# Mutating a minibinder against a HicB family antitoxin

The target was a type II toxin-antitoxin system HicB family antitoxin from a Polyangiaceae bacterium.

Target sequence, possibly one domain of the protein: MKSGRGVRVVRQDDGKLAARLPGRPECVGYGTTDVEAIAELFAVRTELEGHDAPRLRPADDGGWWAESARHPGCTARGETPAEAIAAVRRMEERWR

Starting binder: SNEETTELYVVEVGEEGETRILEVKLGNNEVTVYILKIEKVGDIYDVTVEVEVDEDSDLSDADIFALVAAVLHLYLDIPNARVPLVIRRIKKR

Predicted starting complex, target first:
């Protein structure tokens, strides 16, 4: 396809920006600029498409839980998917 | 002056030899991305890229690196690459 689908960046009520791809609600990046939000989006997508991608789920308080694919029970919470993934990667380092 | 939704668009506008040329638009910013070479060495992609951007653009070099990474991921399905990148800031008319 010669023209590609774009990322949509939507300004939230608090002024922060959210960058999303269609069809993947956990694949979202945040920032104070559109480029910052897009950068976080693709960092999250890279992690979720990589080998041994962590599993994400929404937390009851509006944040996210990430569970390690390599270490059952290794979980971490973050305010955003990117933060939850980063947190679980740090937990994995300490697992050993 | 206020933008409520912004889209990142990538359009391949042509080829010159082995070079692929993409136009990338993000709001009022337009970046021309020249993909000069894609080489896979082992498990790592090595993608040589040159970028042209308006000298009046408010995109930093870090912004441009991030946009190039997004473009490689989105348009070429290369999510993890080493990118030797040259950024040229030029006057556009």
């Amino acid at each position: 396809m010669k023209s590609g689908r774009g990322v949509r960046v939507v300004r939230q009520d608090d002024g922060k920006l959210a960058a999303r791809l269609p069809g993947r609600p956990e694949c979202v990046g945040y920032g104070t600029t559109d480029v910052e939000a897009i950068a976080e989006l693709f960092a999250v997508r890279t992690e979720l498409e990589g080998h041994d991608a962590p599993r994400l789920r929404p937390a009851d308080d509006g944040g996210w839980w990430a569970e390690s694919a390599r270490h059952p029970g290794c979980t971490a919470r973050g305010e955003t998917p990117a933060e939850a993934i980063a947190a679980v990667r740090r937990m994995e380092e300490r697992w050993r | 002056s206020n933008e409520e939704t912004t889209e990142l668009y990538v359009v391949e506008v042509g080829e010159e030899g082995e070079t692929r040329i993409l136009e990338v638009k993000l709001g009022n910013n337009e970046v021309t991305v020249y993909i000069l070479k894609i080489e896979k060495v082992g498990d790592i992609y090595d993608v040589t890229v040159e970028v042209e951007v308006d000298e009046d653009s408010d995109l930093s070099d870090a912004d441009i690196f991030a946009l190039v990474a997004a473009v490689l991921h989105l348009y070429l399905d290369i999510p993890n690459a080493r990118v030797p990148l040259v950024i040229r800031r030029i006057k556009k008319r």

All structures and binding changes described here were computed, not measured.

## 1. T6Y

Basically, T6Y pushed predicted binding downward. T6, in the binder's first strand, had made a backbone-to-backbone hydrogen bond with target V9, and with tyrosine there the binder could not be placed reliably. A compact, beta-branched threonine may fit this strand pairing better than a large ring. The starting design remained the reference.

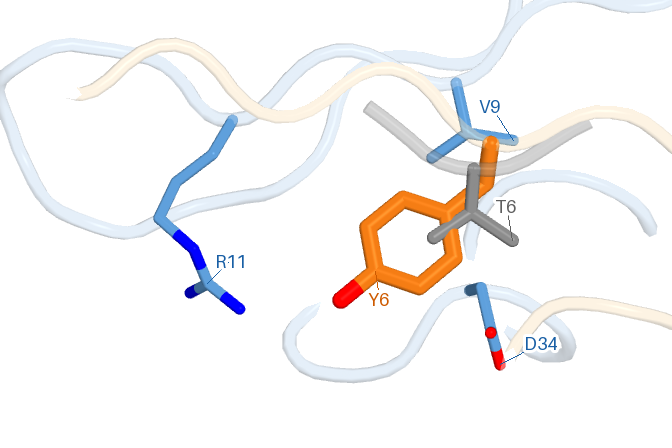
T6Y beside target V9, R11 and D34, with the old side chain in gray, the new one in orange and target residues in blue. Dashes in these pictures mark polar contacts in a single prediction; the text follows the consensus of the predictions, so the two can differ.

## 2. V10T+L74Q

The predicted outcome of V10T+L74Q for engagement of the target was a loss. Binder V10, in the first strand, had paired its backbone with target G4, while L74, in the first helix, rested against target F42. The variant gave no dependable binding geometry. Both mutations replaced a hydrophobic side chain with a polar one, which costs more to bury, but their effects could not be separated.

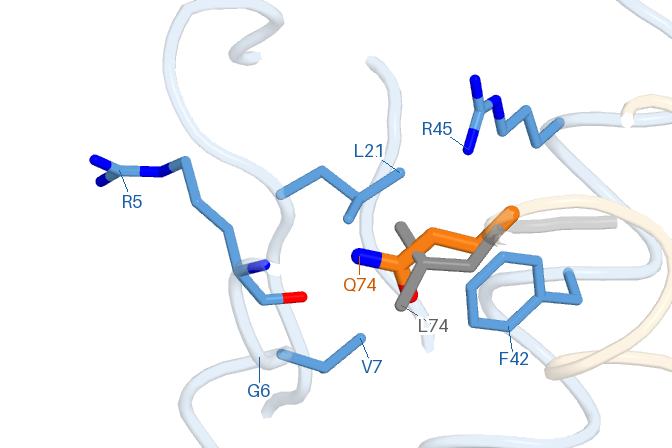
L74Q, with the variant laid onto the earlier design's pose, near target R5, G6, V7, L21, F42 and R45.

## 3. L8Y

L8Y read as probably a worse binder in the prediction. In the first strand, L8 had hydrogen-bonded to the backbone of target V7 and packed against target V7 and I38. The tyrosine variant's placement was uncertain. Its size, or the cost of burying a hydroxyl among aliphatic side chains, could have been responsible.

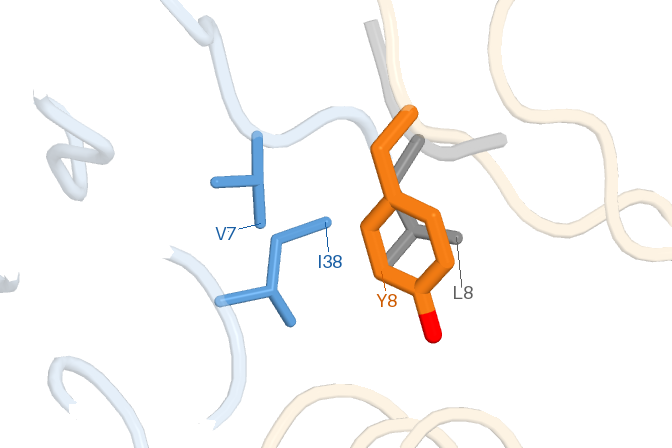
L8Y with target V7 and I38.

## 4. E4K

The E4K variant of the binder roughly kept its predicted affinity. Loop residue E4 had only grazed target V9, V10 and R11, whereas K4 formed a backbone hydrogen bond with R11. Elsewhere, binder Y75 lost its hydrogen bond to the backbone of target M1. The exchange brought no clear advantage, so E4K was not carried forward.

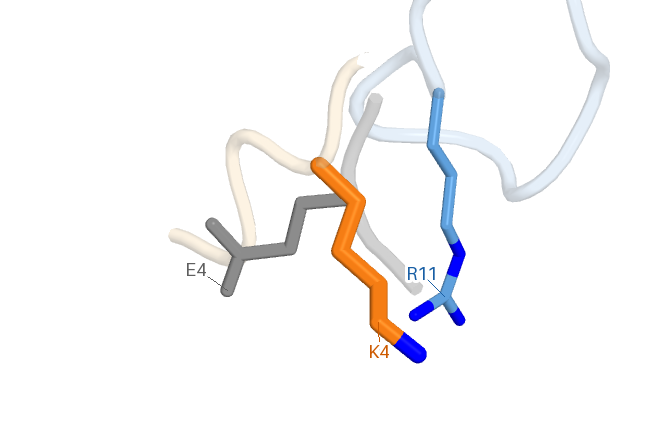
E4K next to target R11.

## 5. N2Q+L26Y

When N2Q+L26Y was modeled, the complex with the target was destabilized. Binder N2, in a loop, had scarcely reached target R11, while L26, in the second strand, lay against target D34 and I38. No reliable arrangement emerged for the variant. Crowding by the larger tyrosine seemed plausible, although neither mutation was tested alone.

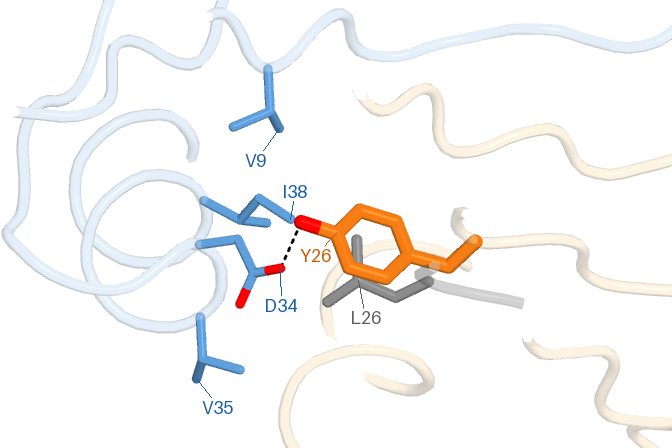
L26Y among target V9, D34, V35 and I38.

## 6. T5V

Basically, T5V pushed predicted binding sharply upward. T5, in the first strand, had made only glancing contact with target R8, V9 and V10, but valine packed against R8. Swapping a hydroxyl for a methyl preserved the branched shape that strands favor and probably suited the aliphatic stretch of the arginine. Binder Y75 again lost its bond to target M1. This variant became the reference.

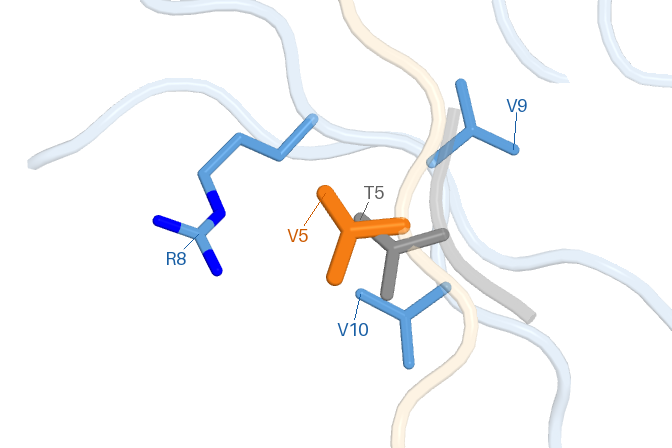
T5V alongside target R8, V9 and V10.

## 7. Y75F

For engagement of the target, the computed outcome of Y75F was an improvement. In the binder's helix, Y75 had leaned on target S3. F75 instead packed against target K2 and R5, with a backbone hydrogen bond to K2.

Binder V10 also switched its backbone partner from target G4 to R5, binder V11 gained contact with target G4, and binder L74 reached target G6. Removing the hydroxyl may have let the target's N-terminal segment settle more closely. Y75F joined T5V in the reference.

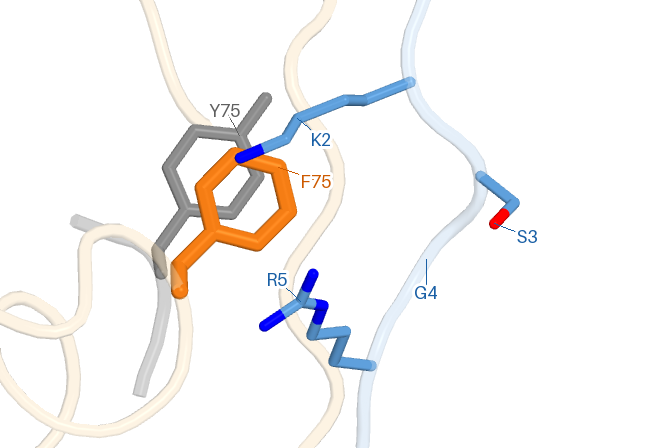
Y75F with target K2, S3, G4 and R5.

## 8. D63S+L67R

The prediction marked D63S+L67R as probably a much worse binder. Both helix positions had packed against target V35. The shorter serine hardly reached it, and arginine found no lasting partner. Binder Y9 also lost contact with target G4 and R5, as did binder V11 with G4. Uncovering the hydrophobic V35 was a likely cost, though each mutation's share was unknown.

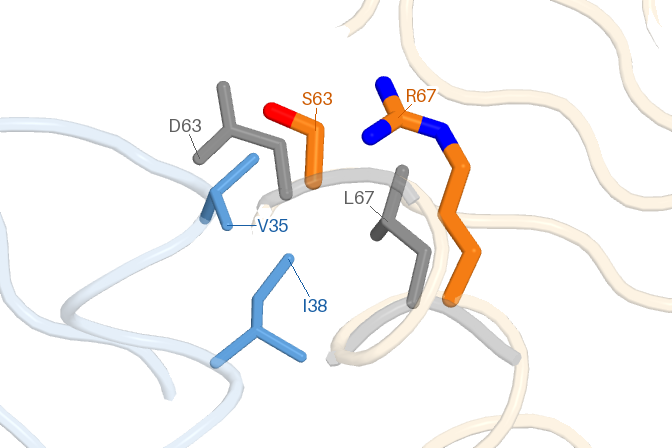
D63S+L67R near target V35 and I38.

## 9. E4N+L8F

The E4N+L8F variant gained predicted affinity. In the reference, binder E4 had both a backbone hydrogen bond and a salt bridge with target R11. N4 kept the bond and replaced the salt bridge with packing. Binder F8 retained leucine's backbone bond to target V7 and its contacts with V7 and I38.

Phenylalanine may have filled that hydrophobic patch more fully without the hydroxyl of L8Y, but E4N could also have contributed. Both mutations entered the reference.

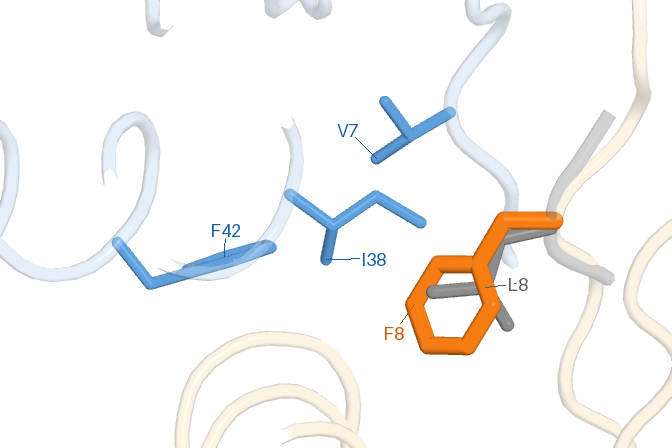
L8F against target V7, I38 and F42.

## 10. F8W+V10W

When F8W+V10W was modeled, the complex was severely destabilized. Binder F8 and V10 had paired with the backbones of target V7 and R5, respectively, and F8 also packed against target V7 and I38. The variant had no trustworthy placement. Two tryptophans may have been too bulky for the paired strands, though either alone might have done the damage.

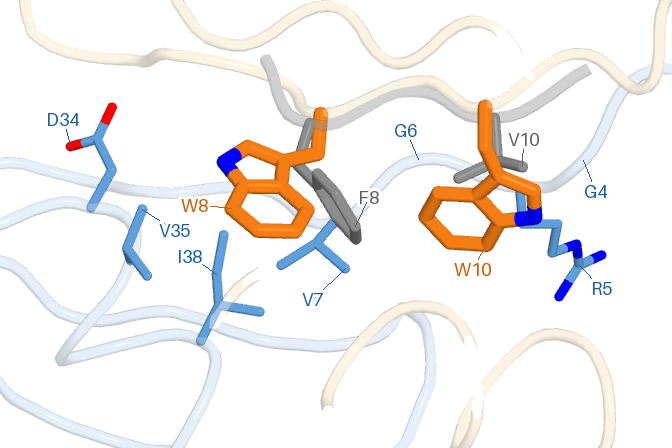
F8W+V10W with target G4 through V7, D34, V35 and I38.

## 11. E7D

Basically, E7D moved expected binding downward. E7, in the binder's first strand, had packed against target R8, while D7 formed a salt bridge with it. Glutamate's extra methylene may have provided packing worth more than the new ion pair, since salt bridges must repay the cost of shedding water.

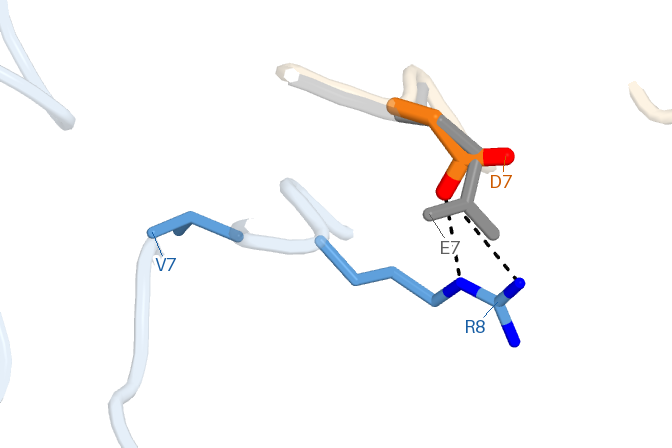
E7D beside target V7 and R8.

## 12. H73E

The modeled outcome of H73E was a loss of engagement. Helix residue H73 had packed against target F42, R45 and T46 and hydrogen-bonded to target E49. Glutamate kept the F42 contact, with a backbone hydrogen bond to R45 and a hydrogen bond to T46, but gave up the broader packing and the E49 bond. Binder L26 also lost contact with target I38. A ring able to donate a hydrogen bond probably suited this spot better than another negative charge near E49.

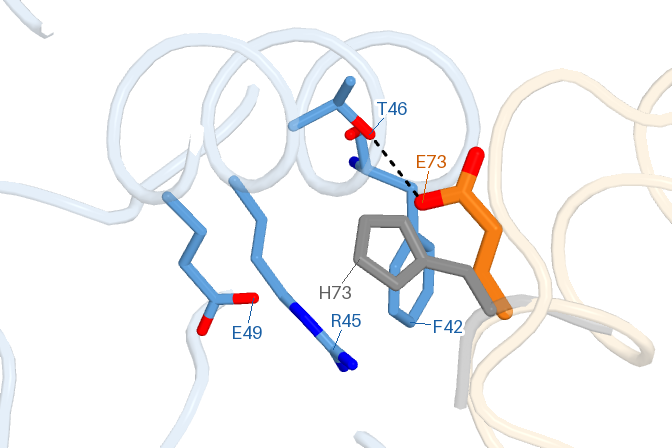
H73E with target F42, R45, T46 and E49.

## 13. V11E+T19H

V11E+T19H came out of the prediction as probably a neutral change. Binder V11 had rested on target G4, whereas E11 only brushed target K2, S3 and G4. Position 19, in the second strand, had no persistent target contact either way. Binder F75 lost its packing against target K2, but binder R20 also ceased to sit near that like charge, perhaps compensating. The reference was unchanged.

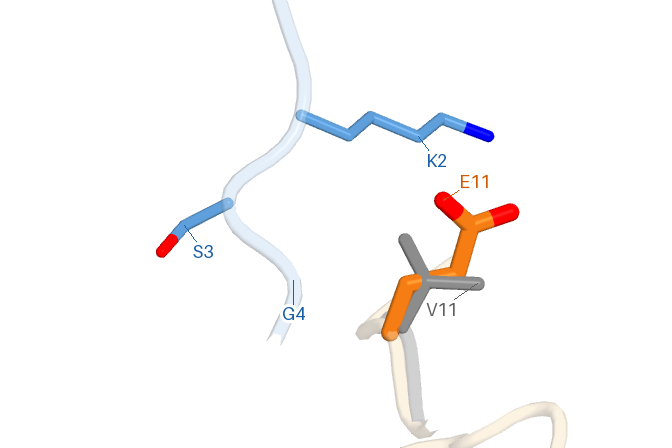
V11E near target K2, S3 and G4.

## 14. D58K+H73E

The D58K+H73E variant lost predicted affinity. Binder loop position 58 made no sustained target contact with either charge. E73 again traded histidine's broad packing and bond to target E49 for hydrogen bonds to target R45 and T46. Binder L26 lost target I38, and binder F75 and R20 parted from target K2. Given its effect alone, H73E was the likely cause.

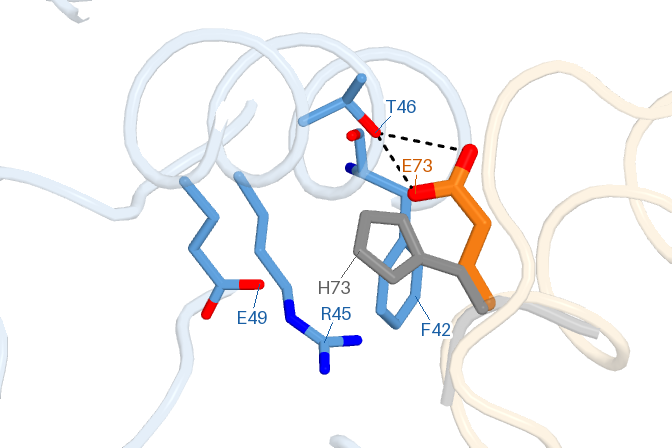
H73E in the double mutant, beside target F42, R45, T46 and E49.

## 15. E7D+V11E

Modeling E7D+V11E gave a less stable complex. Binder D7 again replaced packing against target R8 with a salt bridge, and E11 only skimmed target S3 and G4, where valine had packed against G4. Target K2 again separated from binder R20 and F75. E7D probably drove the loss, since it had hurt alone and V11E had been tolerated alongside T19H.

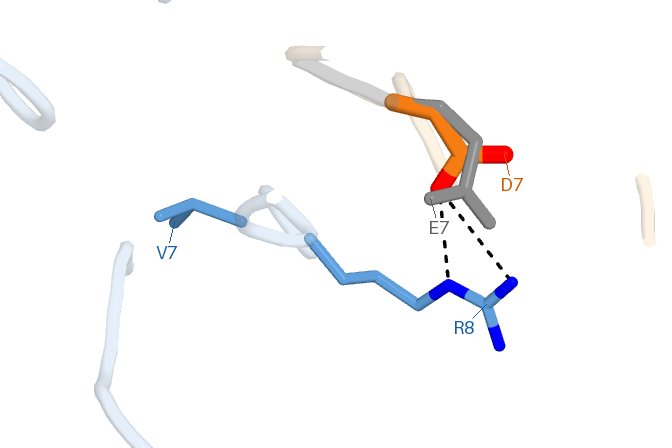
E7D in the double mutant, with target V7 and R8.

## 16. L74I

Basically, L74I pushed predicted binding far downward. Binder L74 had contacted target R5, G6, V7 and F42 and made a backbone hydrogen bond to R5. Isoleucine retained only F42. Binder Y9 gained target G6, but binder L26, H73 and F75 lost interactions with target I38, E49 and K2, respectively. Isoleucine branches closer to the backbone, so it probably could not bridge the target's strand and helix as leucine had.

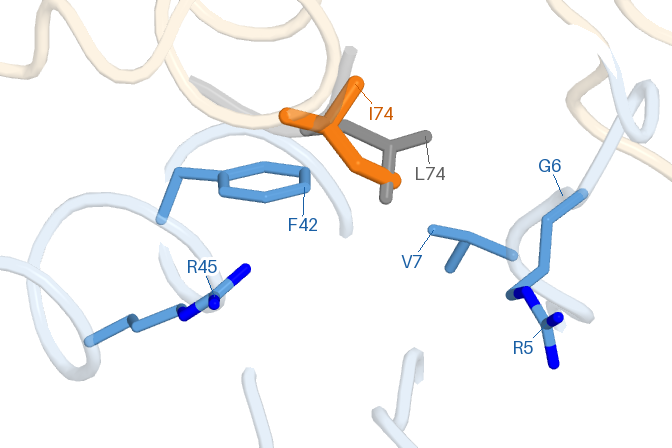
L74I among target R5, G6, V7, F42 and R45.

## 17. Y9F+H73E

The predicted result of Y9F+H73E was weaker engagement. In the first strand, F9 packed against target G4 and R5 as tyrosine had. E73 again lacked histidine's bond to target E49 and its packing against target R45 and T46, and binder L26 lost target I38. A new hydrogen bond from binder N4 to target R11 did not rescue the variant, and H73E remained the likely culprit.

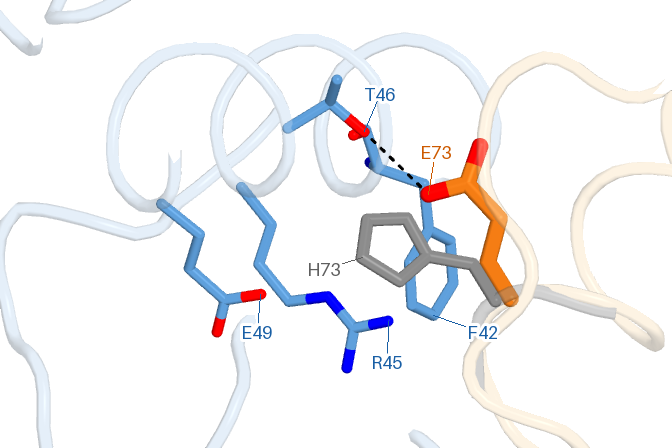
H73E in this variant, with target F42, R45, T46 and E49.

## 18. Y9F

The Y9F variant kept about the same predicted affinity. Either ring packed against target G4 and R5, suggesting that the hydroxyl mattered little and that H73E explained the previous loss. Binder R20 no longer sat near target K2, without evident benefit. Y9F was not retained.

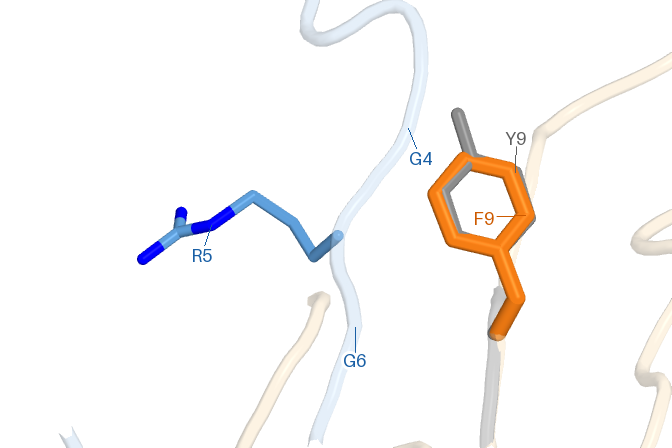
Y9F beside target G4, R5 and G6.

## The resulting design

The best design was E4N+T5V+L8F+Y75F. It was predicted to bind far better than the start, and its interface was modeled with confidence.

Final sequence: SNENVTEFYVVEVGEEGETRILEVKLGNNEVTVYILKIEKVGDIYDVTVEVEVDEDSDLSDADIFALVAAVLHLFLDIPNARVPLVIRRIKKR

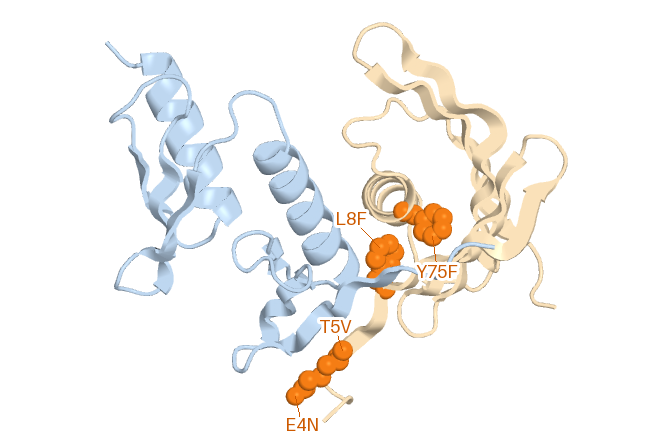
The whole final complex, with the target in pale blue, the binder in pale orange and side chains that differ from the start as orange spheres.

## What this target wanted from a binder

The predictions favored backbone pairing of binder positions 4, 6, 8 and 10 with target R11, V9, V7 and R5. Along that binder segment, they preferred valine at 5 and glutamate at 7 against target R8, and threonine over tyrosine at 6. Phenylalanine at 8 covered target V7 and I38, although its gain was never separated from E4N. Position 9 accepted either tyrosine or phenylalanine.

In the binder's helix, the predictions favored histidine at 73 facing target F42 and E49, leucine at 74 bridging target V7 and F42, and phenylalanine at 75 against target K2 and R5. Binder L26, D63, L67 and A70 covered the target helix from D34 to F42, and binder D77 formed a salt bridge with target R45.

The predictions argued against tyrosine at binder position 6 or 8, aspartate at 7, glutamate at 73 and especially isoleucine at 74. They also disfavored the pairs V10T+L74Q and N2Q+L26Y and, more strongly, F8W+V10W and D63S+L67R. Overall, they favored closely fitted packing around the paired strands, and a new salt bridge or hydrogen bond did not make up for losing it.